# An antibody Fv against a copper chaperone, mutant by mutant

The starting design is an antibody Fv whose heavy chain (HC) and light chain (LC) loops sit around a helix of the target, a copper chaperone from Acetobacteraceae. Every structure and outcome here is a computed prediction, with no measurement of affinity behind it.

Target: MMRFTIENMNCGGCAKGVTATVKAADPSAEIEVQLDRKEITVSGGRTDSDALRGALQAAGWKAETAPA

Starting design: VH: EVQLVESGGGLVQPGGSLRLSCAASGFTFSDSWMNWVRQAPGKGLEWVGEIRPKSVSSTTHYAESVKGRFTISRDDSKNSLYLQMNSLKTEDTAVYYCARDPPFSLEGISEEELRAPWGQGTTVTVSS VL: DIVMTQTPLSLSVTPGQPASISCKSSQSLSYPQGKDFLNWVLQKPGQSPQRLIYEASNRDSGVPDRFSGSGSGTDFTLKISRVEAEDVGVYYCMQVLEGLTFGQGTKLEIK

Backbone model:
Amino acid sequence: MMRFTIENMNCGGCAKGVTATVKAADPSAEIEVQLDRKEITVSGGRTDSDALRGALQAAGWKAETAPA
Amino acid sequence: EVQLVESGGGLVQPGGSLRLSCAASGFTFSDSWMNWVRQAPGKGLEWVGEIRPKSVSSTTHYAESVKGRFTISRDDSKNSLYLQMNSLKTEDTAVYYCARDPPFSLEGISEEELRAPWGQGTTVTVSS
Amino acid sequence: DIVMTQTPLSLSVTPGQPASISCKSSQSLSYPQGKDFLNWVLQKPGQSPQRLIYEASNRDSGVPDRFSGSGSGTDFTLKISRVEAEDVGVYYCMQVLEGLTFGQGTKLEIK
């Protein structure tokens, strides 16, 4: 299970865009969005955390891995 | 085929309650952002509220004019959207539509999943 | 709340002539990937609303190519290159960034 904070995910439409970006990068992944905390969790996929963060950042989402 | 069908409209007195239903088919309802929109006679379209998919905690949001009186819910196992309307006012008289806000367009999303259907509407009349 | 302002509120157009409708939002509707959370909806007389344009510039399936959407951020335009009798109705811009909010509507009539 991977966790990211996404600083510019501040609206419902943003959550749709983030979800689409994750699914495009890893179609097998399942995503949960906690919009009030600007946070997502991603599970069941095949893409590692650094690669997924890179895909989110390339799409313009200010994504960081969640602290340990 | 992609379809939304509203039901449950009728005549009700001020202060009364009514529950509207919307039956969905032809798209992935459980992933869908769903909305209620209304139109008073001779007026424009007015957003009533939304319910988000489970992946976004099925949160609901409402127009200020209906907050505290209306409740949106969904039953993904029945592909159904609901609007519970309480403390009805004459100003709530309108045709009520359910509407889908489809996913973000990306390569690989099917044409059916990008459809934004509107139902035919169900009429609510609030009068004494 | 995001406020959507449409101009004009009414259009009377000779068939075959162009039409243009402006929509302004109180805040930016843009998001990364160069897309905007703005749709155009048409309600023909006696019918339910139907989406024409999504993400500011994408025509919905079955929408004639005489309809085009443009703009970004806070300023958007719907153009009809040659108005036909079947185009009569009320046109709404609609933001889909946070909830759905509609402009006042633009009633298109044939002169």
């Amino acid at each position: 299970m991977m966790r990211f904070t996404i600083e510019n995910m501040n609206c419902g439409g943003c959550a749709k865009g983030v979800t689409a970006t994750v699914k495009a990068a890893d179609p097998s992944a399942e995503i949960e969005v906690q919009l009030d905390r600007k946070e997502i969790t991603v599970s069941g996929g095949r893409t590692d955390s650094d690669a997924l963060r890179g895909a989110l950042q390339a799409a313009g989402w200010k994504a960081e891995t969640a602290p340990a | 085929e992609v379809q939304l069908v509203e039901s449950g409209g009728g005549l009700v007195q001020p202060g009364g309650s009514l529950r509207l239903s919307c039956a969905a088919s032809g798209f992935t309802f459980s992933d869908s952002w769903m909305n209620w929109v209304r139109q008073a006679p001779g007026k424009g379209l007015e957003w009533v509220g939304e319910i988000r998919p489970k992946s976004v905690s099925s949160t609901t949001h409402y127009a200020e004019s209906v907050k505290g009186r209306f409740t949106i819910s969904r039953d993904d196992s029945k592909n159904s959207l609901y609007l519970q309307m309480n403390s009805l006012k004459t100003e709530d008289t309108a045709v009520y539509y359910c509407a889908r806000d489809p996913p973000f367009s990306l390569e690989g999303i099917s044409e059916e999943e990008l459809r934004a259907p509107w139902g035919q509407g169900t009429t609510v009349t609030v009068s004494s | 709340d995001i406020v959507m302002t449409q101009t004009p509120l009414s259009l009377s157009v000779t068939p075959g002539q162009p039409a243009s409708i402006s929509c302004k939002s109180s805040q930016s509707l843009s998001y990364p990937q160069g897309k905007d959370f703005l749709n155009w909806v048409l309600q023909k007389p006696g019918q339910s609303p139907q989406r024409l344009i999504y993400e500011a510039s994408n025509r919905d399936s079955g929408v004639p190519d005489r309809f085009s959407g443009s703009g970004s951020g806070t300023d958007f335009t719907l153009k009809i290159s040659r108005v036909e009798a079947e185009d009569v109705g009320v046109y709404y811009c609609m933001q889909v960034l946070e909830g759905l909010t509609f402009g006042q509507g633009t009633k298109l009539e044939i002169k």

Residues are numbered sequentially along each chain, without an antibody numbering scheme. Binder residues carry HC or LC.

On the target helix, HC W33 lies against G12, A15 and K16. Target K16 also forms a salt bridge with HC D101 and a hydrogen bond with the backbone of HC P102, while HC F104 and HC L106 cover target G17 and A20. On a nearby strand, target V33 touches HC V56 and pairs its backbone with that of HC S55.

LC L97 and LC E98 flank target C11 and hydrogen-bond to the backbone of target G13 and G12, respectively. LC F37 rests on target G13, and LC P32 and LC Q33 reach the target patch formed by A59, G60 and W61.

Each mutant is built from and compared with the reference, the best design so far. A mutation is carried forward only if it improves on that reference.

## 1. HC D101Y

Q: HC D101, in CDR-H3, lies against target K16 and pairs with its charge. What does tyrosine do here?

A: Predicted affinity falls. The tyrosine only grazes K16, and both the salt bridge and the backbone hydrogen bond from HC P102 disappear. A bulky neutral ring probably disturbs how the loop receives the lysine.

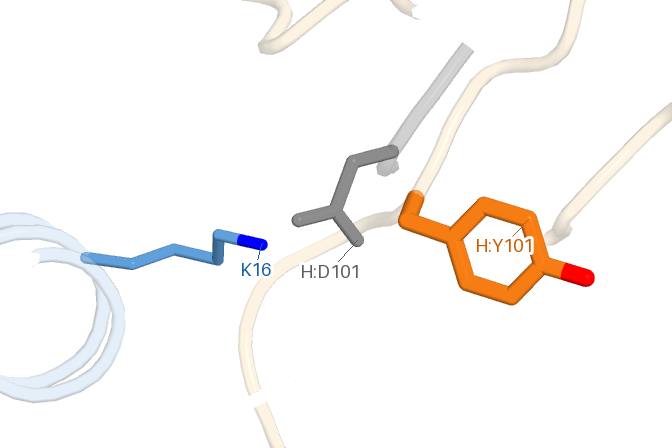
HC D101Y beside target K16, with the old side chain gray, the new one orange and the target blue. Throughout, dashed lines are the polar contacts of just the one model drawn; only those that persist from model to model count as bonds in the text.

## 2. HC L106M

Q: HC L106, in CDR-H3, covers target A20. How does the longer, more flexible methionine compare?

A: It scores about level with the reference. Methionine reaches target T21 as well as A20, and LC Y31 gains contact and a hydrogen bond with the backbone of target G17. Either hydrophobic side chain seems adequate, and the extra contacts bring no clear benefit.

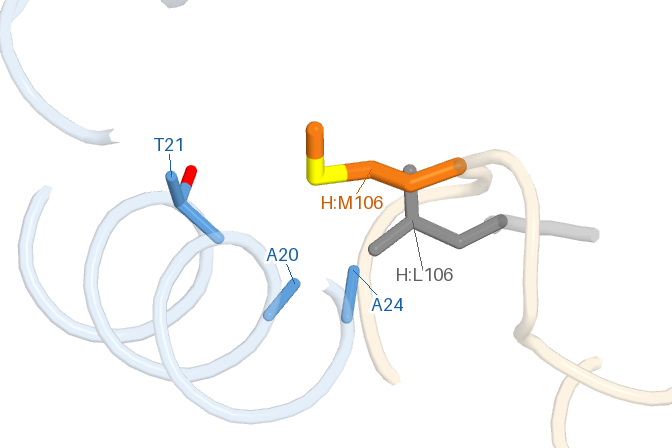
HC L106M with target A20, T21 and A24.

## 3. HC V56L

Q: HC V56, in CDR-H2, leans on target V33. What follows from enlarging it to leucine?

A: Computed binding holds steady. Leucine keeps the V33 contact, while HC F104 loses touch with target G17. The added carbon appears to offer little that valine does not already supply.

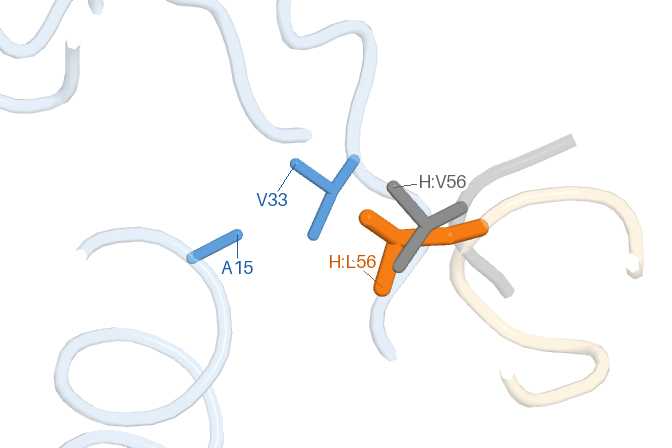
HC V56L with target A15 and V33.

## 4. LC V96S

Q: LC V96, in CDR-L3, just brushes target G13. How does a small polar serine fare?

A: Predicted affinity is essentially unchanged. Serine skims target K16, LC Q33 gains a hydrogen bond to the backbone of target A59, and HC W33 leaves target G12. The position looks peripheral to the interface.

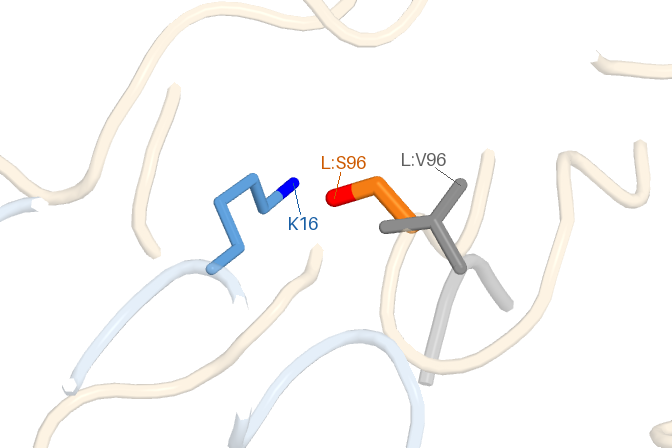
LC V96S with target K16.

## 5. HC W33Y

Q: HC W33, in CDR-H1, spans target G12, A15 and K16. What happens with tyrosine's smaller ring and hydroxyl?

A: Mutant and reference score about the same. Tyrosine touches G12 and K16 and hydrogen-bonds to their backbones, while HC V56 picks up A15. The new polar contacts may compensate for lost ring surface.

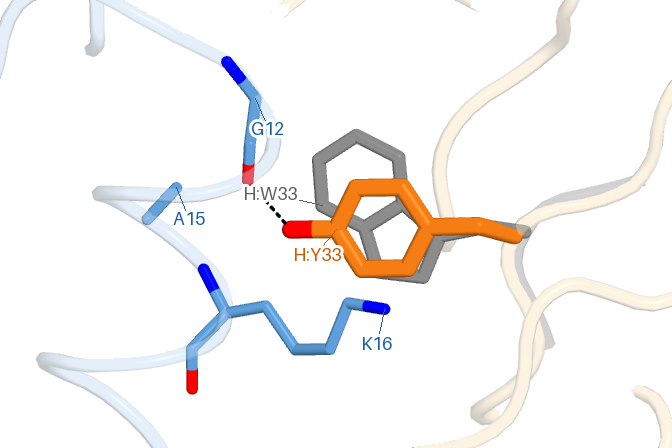
HC W33Y with target G12, A15 and K16.

## 6. HC D101E

Q: HC D101 forms the salt bridge to target K16. What if the acid is one carbon longer?

A: Computed binding hardly moves. Glutamate makes only glancing contact with K16 and loses the salt bridge, but the HC P102 hydrogen bond survives. The bridge itself thus seems dispensable, perhaps because that bond and a nearby negative charge still accommodate the lysine.

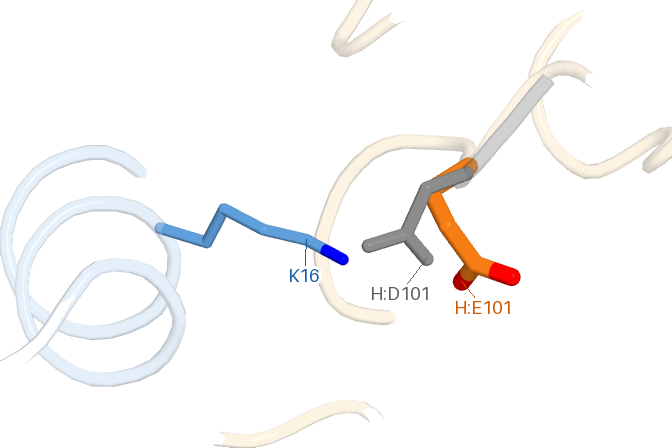
HC D101E with target K16.

## 7. HC S55M

Q: HC S55, in CDR-H2, shares a backbone hydrogen bond with target V33. What does methionine change?

A: Little changes in predicted affinity. The backbone bond persists and methionine reaches target T19 and I31, while HC W33 loses target G12. The main chain probably does the useful work at this position.

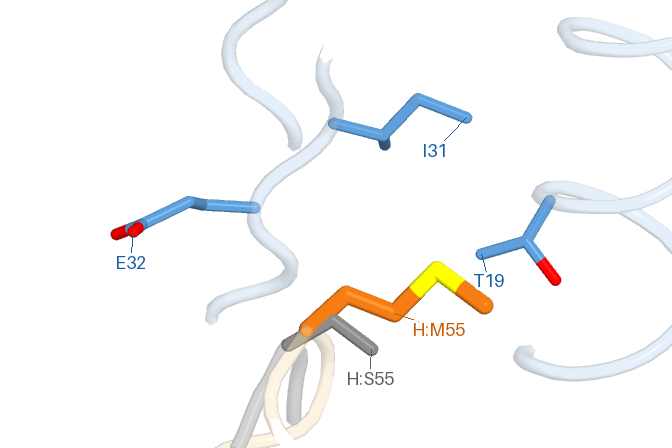
HC S55M with target T19, I31 and E32.

## 8. HC D101Q

Q: HC D101 pairs with target K16. How does glutamine, shaped like glutamate but neutral, perform?

A: This mutant scores below the reference. Glutamine scarcely reaches K16, and the HC P102 hydrogen bond goes along with the salt bridge. Tyrosine shares this pattern and glutamate does not, which suggests that losing both interactions is what costs.

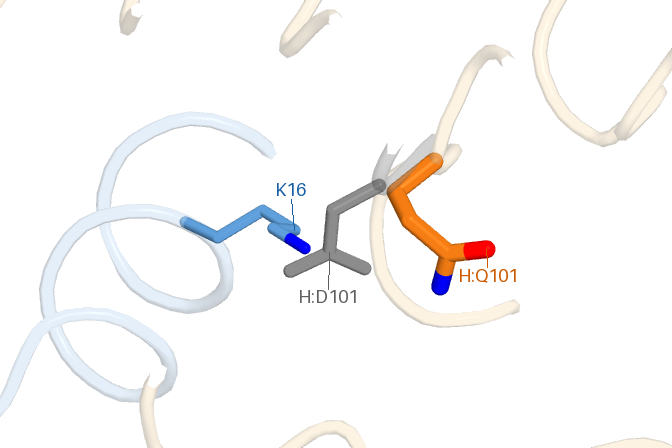
HC D101Q with target K16.

## 9. LC E98L

Q: LC E98, in CDR-L3, touches target C11 and hydrogen-bonds to the backbone of target G12. What is the effect of leucine?

A: Computed binding goes down. Leucine keeps the C11 contact but cannot make the hydrogen bond, and HC W33 also loses G12. Backbone NH groups are exposed at the start of a helix, where G12 sits, so an acceptor such as glutamate plausibly suits this spot.

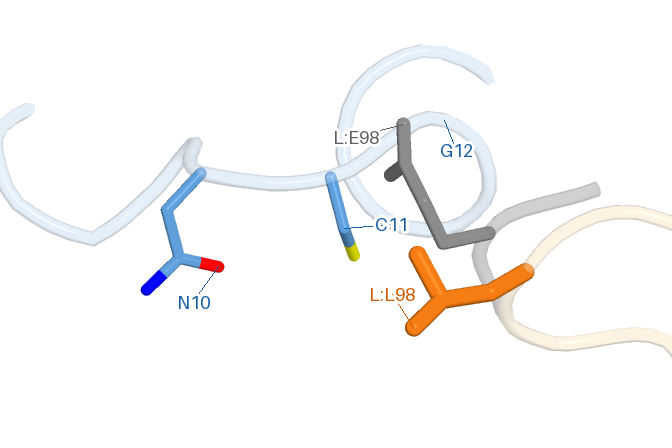
LC E98L with target N10, C11 and G12.

## 10. HC S57E

Q: HC S57, in CDR-H2, has only faint contact with target V33. How does a longer, charged glutamate compare?

A: Predicted affinity rises, and HC S57E enters the reference. Glutamate lies against target Q34, the next residue on the strand. It forms no salt bridge, so reach may matter more than charge.

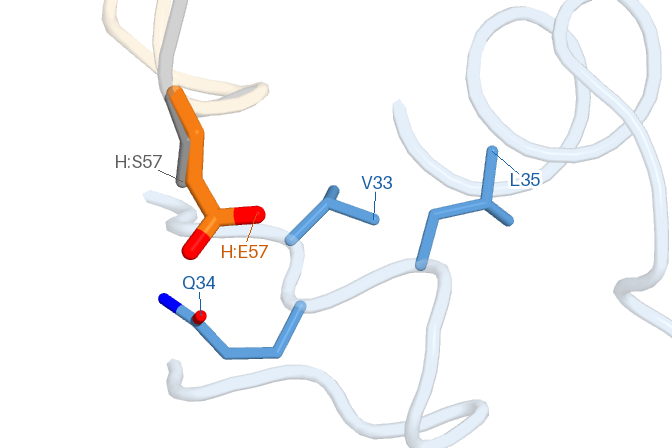
HC S57E with target V33, Q34 and L35.

## 11. HC S55T

Q: HC S55 still bonds to target V33 through its backbone. What does threonine's extra methyl do?

A: The mutant scores on a par with the reference, so serine stays. The backbone bond remains, as it does with methionine, supporting the idea that this position tolerates different side chains.

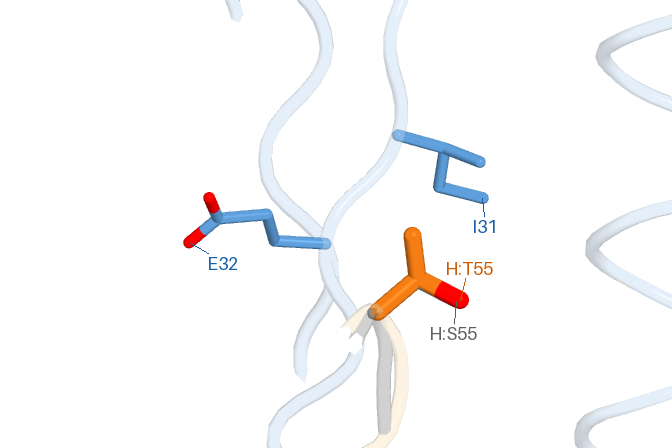
HC S55T with target I31 and E32.

## 12. LC K35F

Q: LC K35, in CDR-L1, makes no lasting contact with the target. What happens with phenylalanine?

A: Computed binding goes up, and LC K35F joins HC S57E in the reference. The ring settles against target G17, A59 and W61. LC Y31 trades target W61 for target N8, hydrogen-bonding to its backbone, and LC Q33 releases A59. The likely gain comes from covering a nonpolar patch that suits an aromatic ring better than a charged lysine.

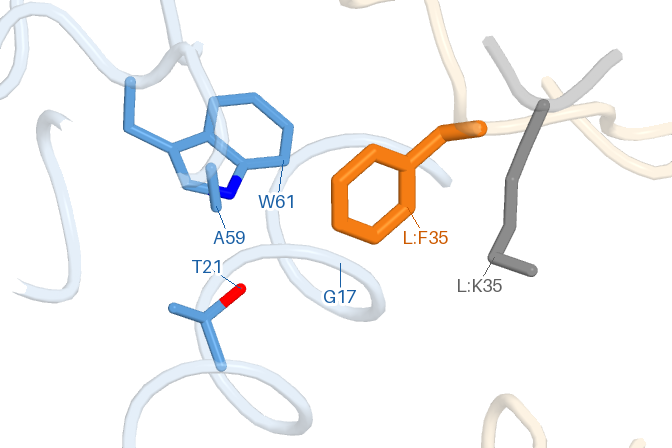
LC K35F with target G17, T21, A59 and W61.

## 13. HC D101N

Q: HC D101 retains its salt bridge to target K16. What if asparagine keeps the size but removes the charge?

A: Predicted affinity stays about level, and aspartate is retained. Asparagine hydrogen-bonds to K16. A short polar side chain can apparently stand in for the acid where the longer glutamine cannot, although the two are tested on different references.

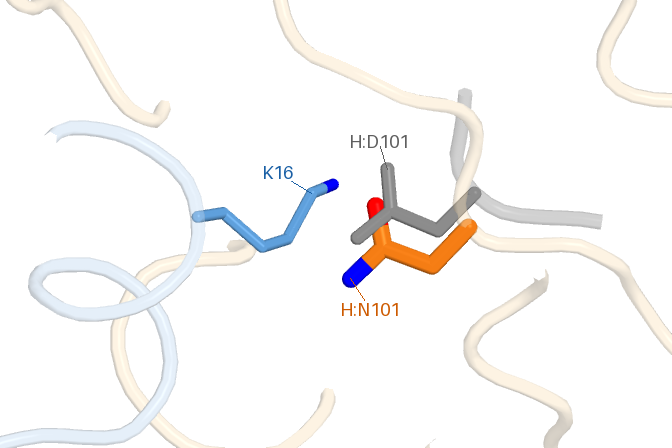
HC D101N with target K16.

## 14. HC F104E

Q: HC F104, in CDR-H3, now lies across target K16 and G17. How does glutamate fare beside that lysine?

A: It scores below the reference. Glutamate only skirts target G13, K16, G17 and A20, and no salt bridge forms. This helix face, rich in glycine and alanine, probably needs a nonpolar cover more than another charge.

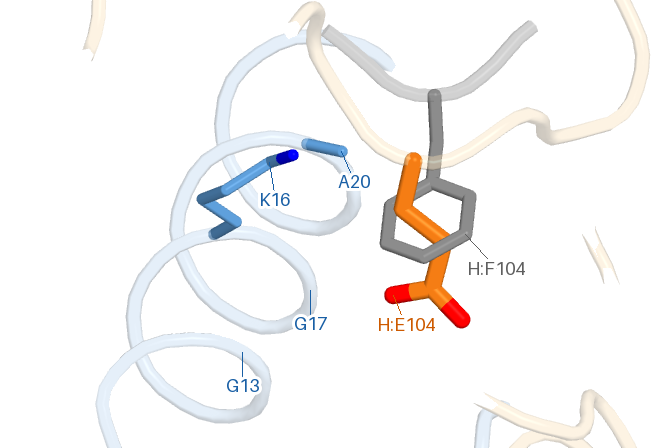
HC F104E with target G13, K16, G17 and A20.

## 15. HC S105Y

Q: HC S105, in CDR-H3, has no consistent target contact. What comes of placing tyrosine there?

A: The mutant scores above the reference, so HC S105Y is carried forward. Tyrosine also stays off the target, but HC V56 gains target A15, LC Y31 regains target W61, and LC Q33 regains target A59. An effect on loop shape is possible, though the contacts do not establish a cause.

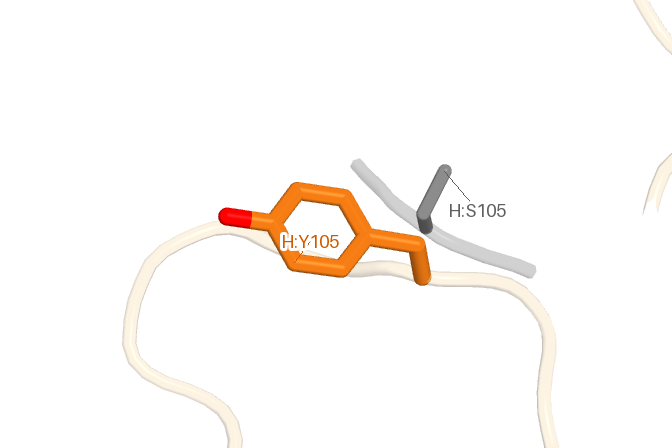
HC S105Y, with no target residue near enough to draw.

## 16. HC G108P

Q: HC G108, further along CDR-H3, makes no stable contact with the target. What does a rigid proline do?

A: Predicted affinity falls sharply. Proline does not engage the target either, and LC Q33 loses target A59 and G60. Those losses hardly explain so large a drop. The loop may need a backbone shape that glycine allows and proline forbids.

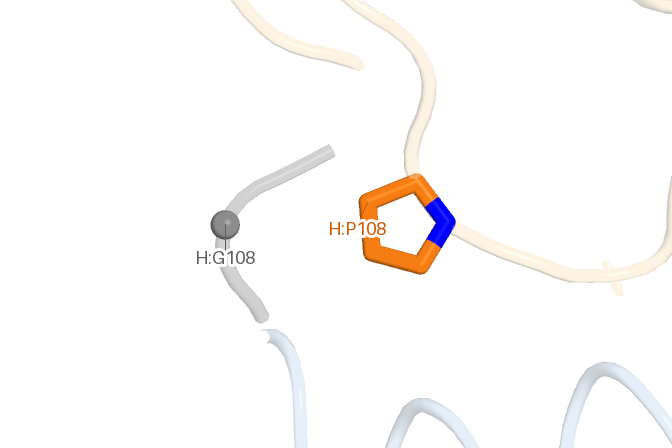
HC G108P, with the old binder overlaid on the new pose and no target residue near enough to draw.

## 17. HC F104L

Q: HC F104 covers target K16, G17 and A20 in the current reference. How does leucine, nonpolar but without a ring, compare?

A: Computed binding is much the same, and phenylalanine stays. Leucine holds K16 and A20 but not G17. The backbone of HC D101 gains a hydrogen bond to K16, and HC V56 loses target A15. Set beside the glutamate result, this suggests that hydrophobic bulk matters more than aromaticity.

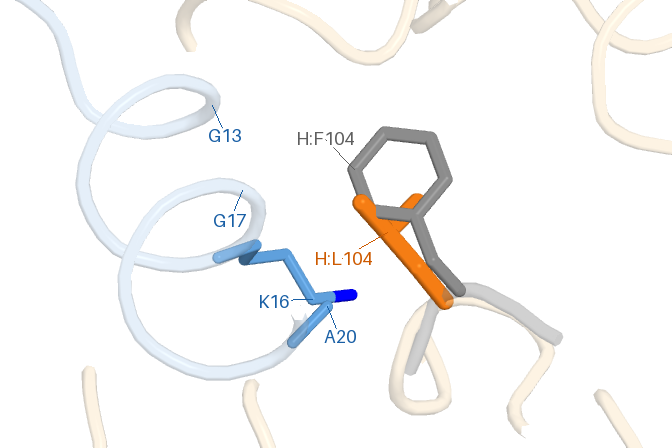
HC F104L with target G13, K16, G17 and A20.

## The final design

The best design combines HC S57E, LC K35F and HC S105Y. It scores far above the starting design, and its interface is predicted with confidence.

Final design: VH: EVQLVESGGGLVQPGGSLRLSCAASGFTFSDSWMNWVRQAPGKGLEWVGEIRPKSVESTTHYAESVKGRFTISRDDSKNSLYLQMNSLKTEDTAVYYCARDPPFYLEGISEEELRAPWGQGTTVTVSS VL: DIVMTQTPLSLSVTPGQPASISCKSSQSLSYPQGFDFLNWVLQKPGQSPQRLIYEASNRDSGVPDRFSGSGSGTDFTLKISRVEAEDVGVYYCMQVLEGLTFGQGTKLEIK

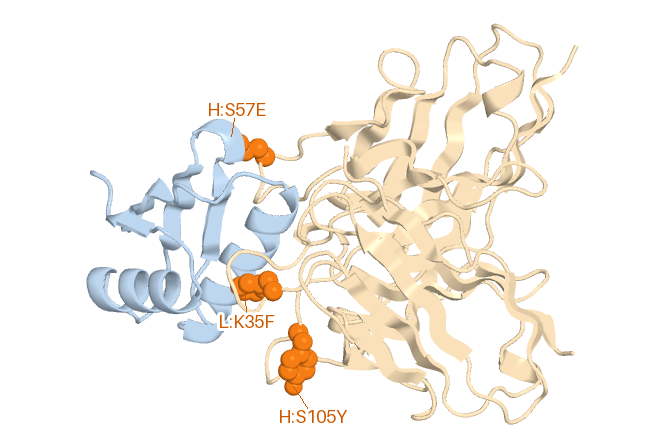
The final complex, with the target pale blue, the binder pale orange and side chains that differ from the start as orange spheres.

## What this target wants from a binder

The predictions favor nonpolar cover over the target helix: tryptophan or tyrosine at HC 33, phenylalanine or leucine at HC 104, and leucine or methionine at HC 106. Phenylalanine at LC 35 extends that cover from target G17 to W61.

They also favor well-placed polar partners. Glutamate at LC 98 meets the backbone of target G12, beside the backbone bond from LC L97 to target G13. Opposite target K16, HC 101 accepts aspartate, glutamate or asparagine.

Along the target strand, HC 55 contributes mainly its backbone, and HC 56 takes valine or leucine. Glutamate at HC 57 is preferred to serine and reaches target Q34, despite lying near the like charge of target D36. Away from direct contact, the predictions favor tyrosine at HC 105 and keeping glycine at HC 108.

The changes to avoid, as modelled, are tyrosine or glutamine at HC 101, glutamate at HC 104, leucine at LC 98 and, most of all, proline at HC 108.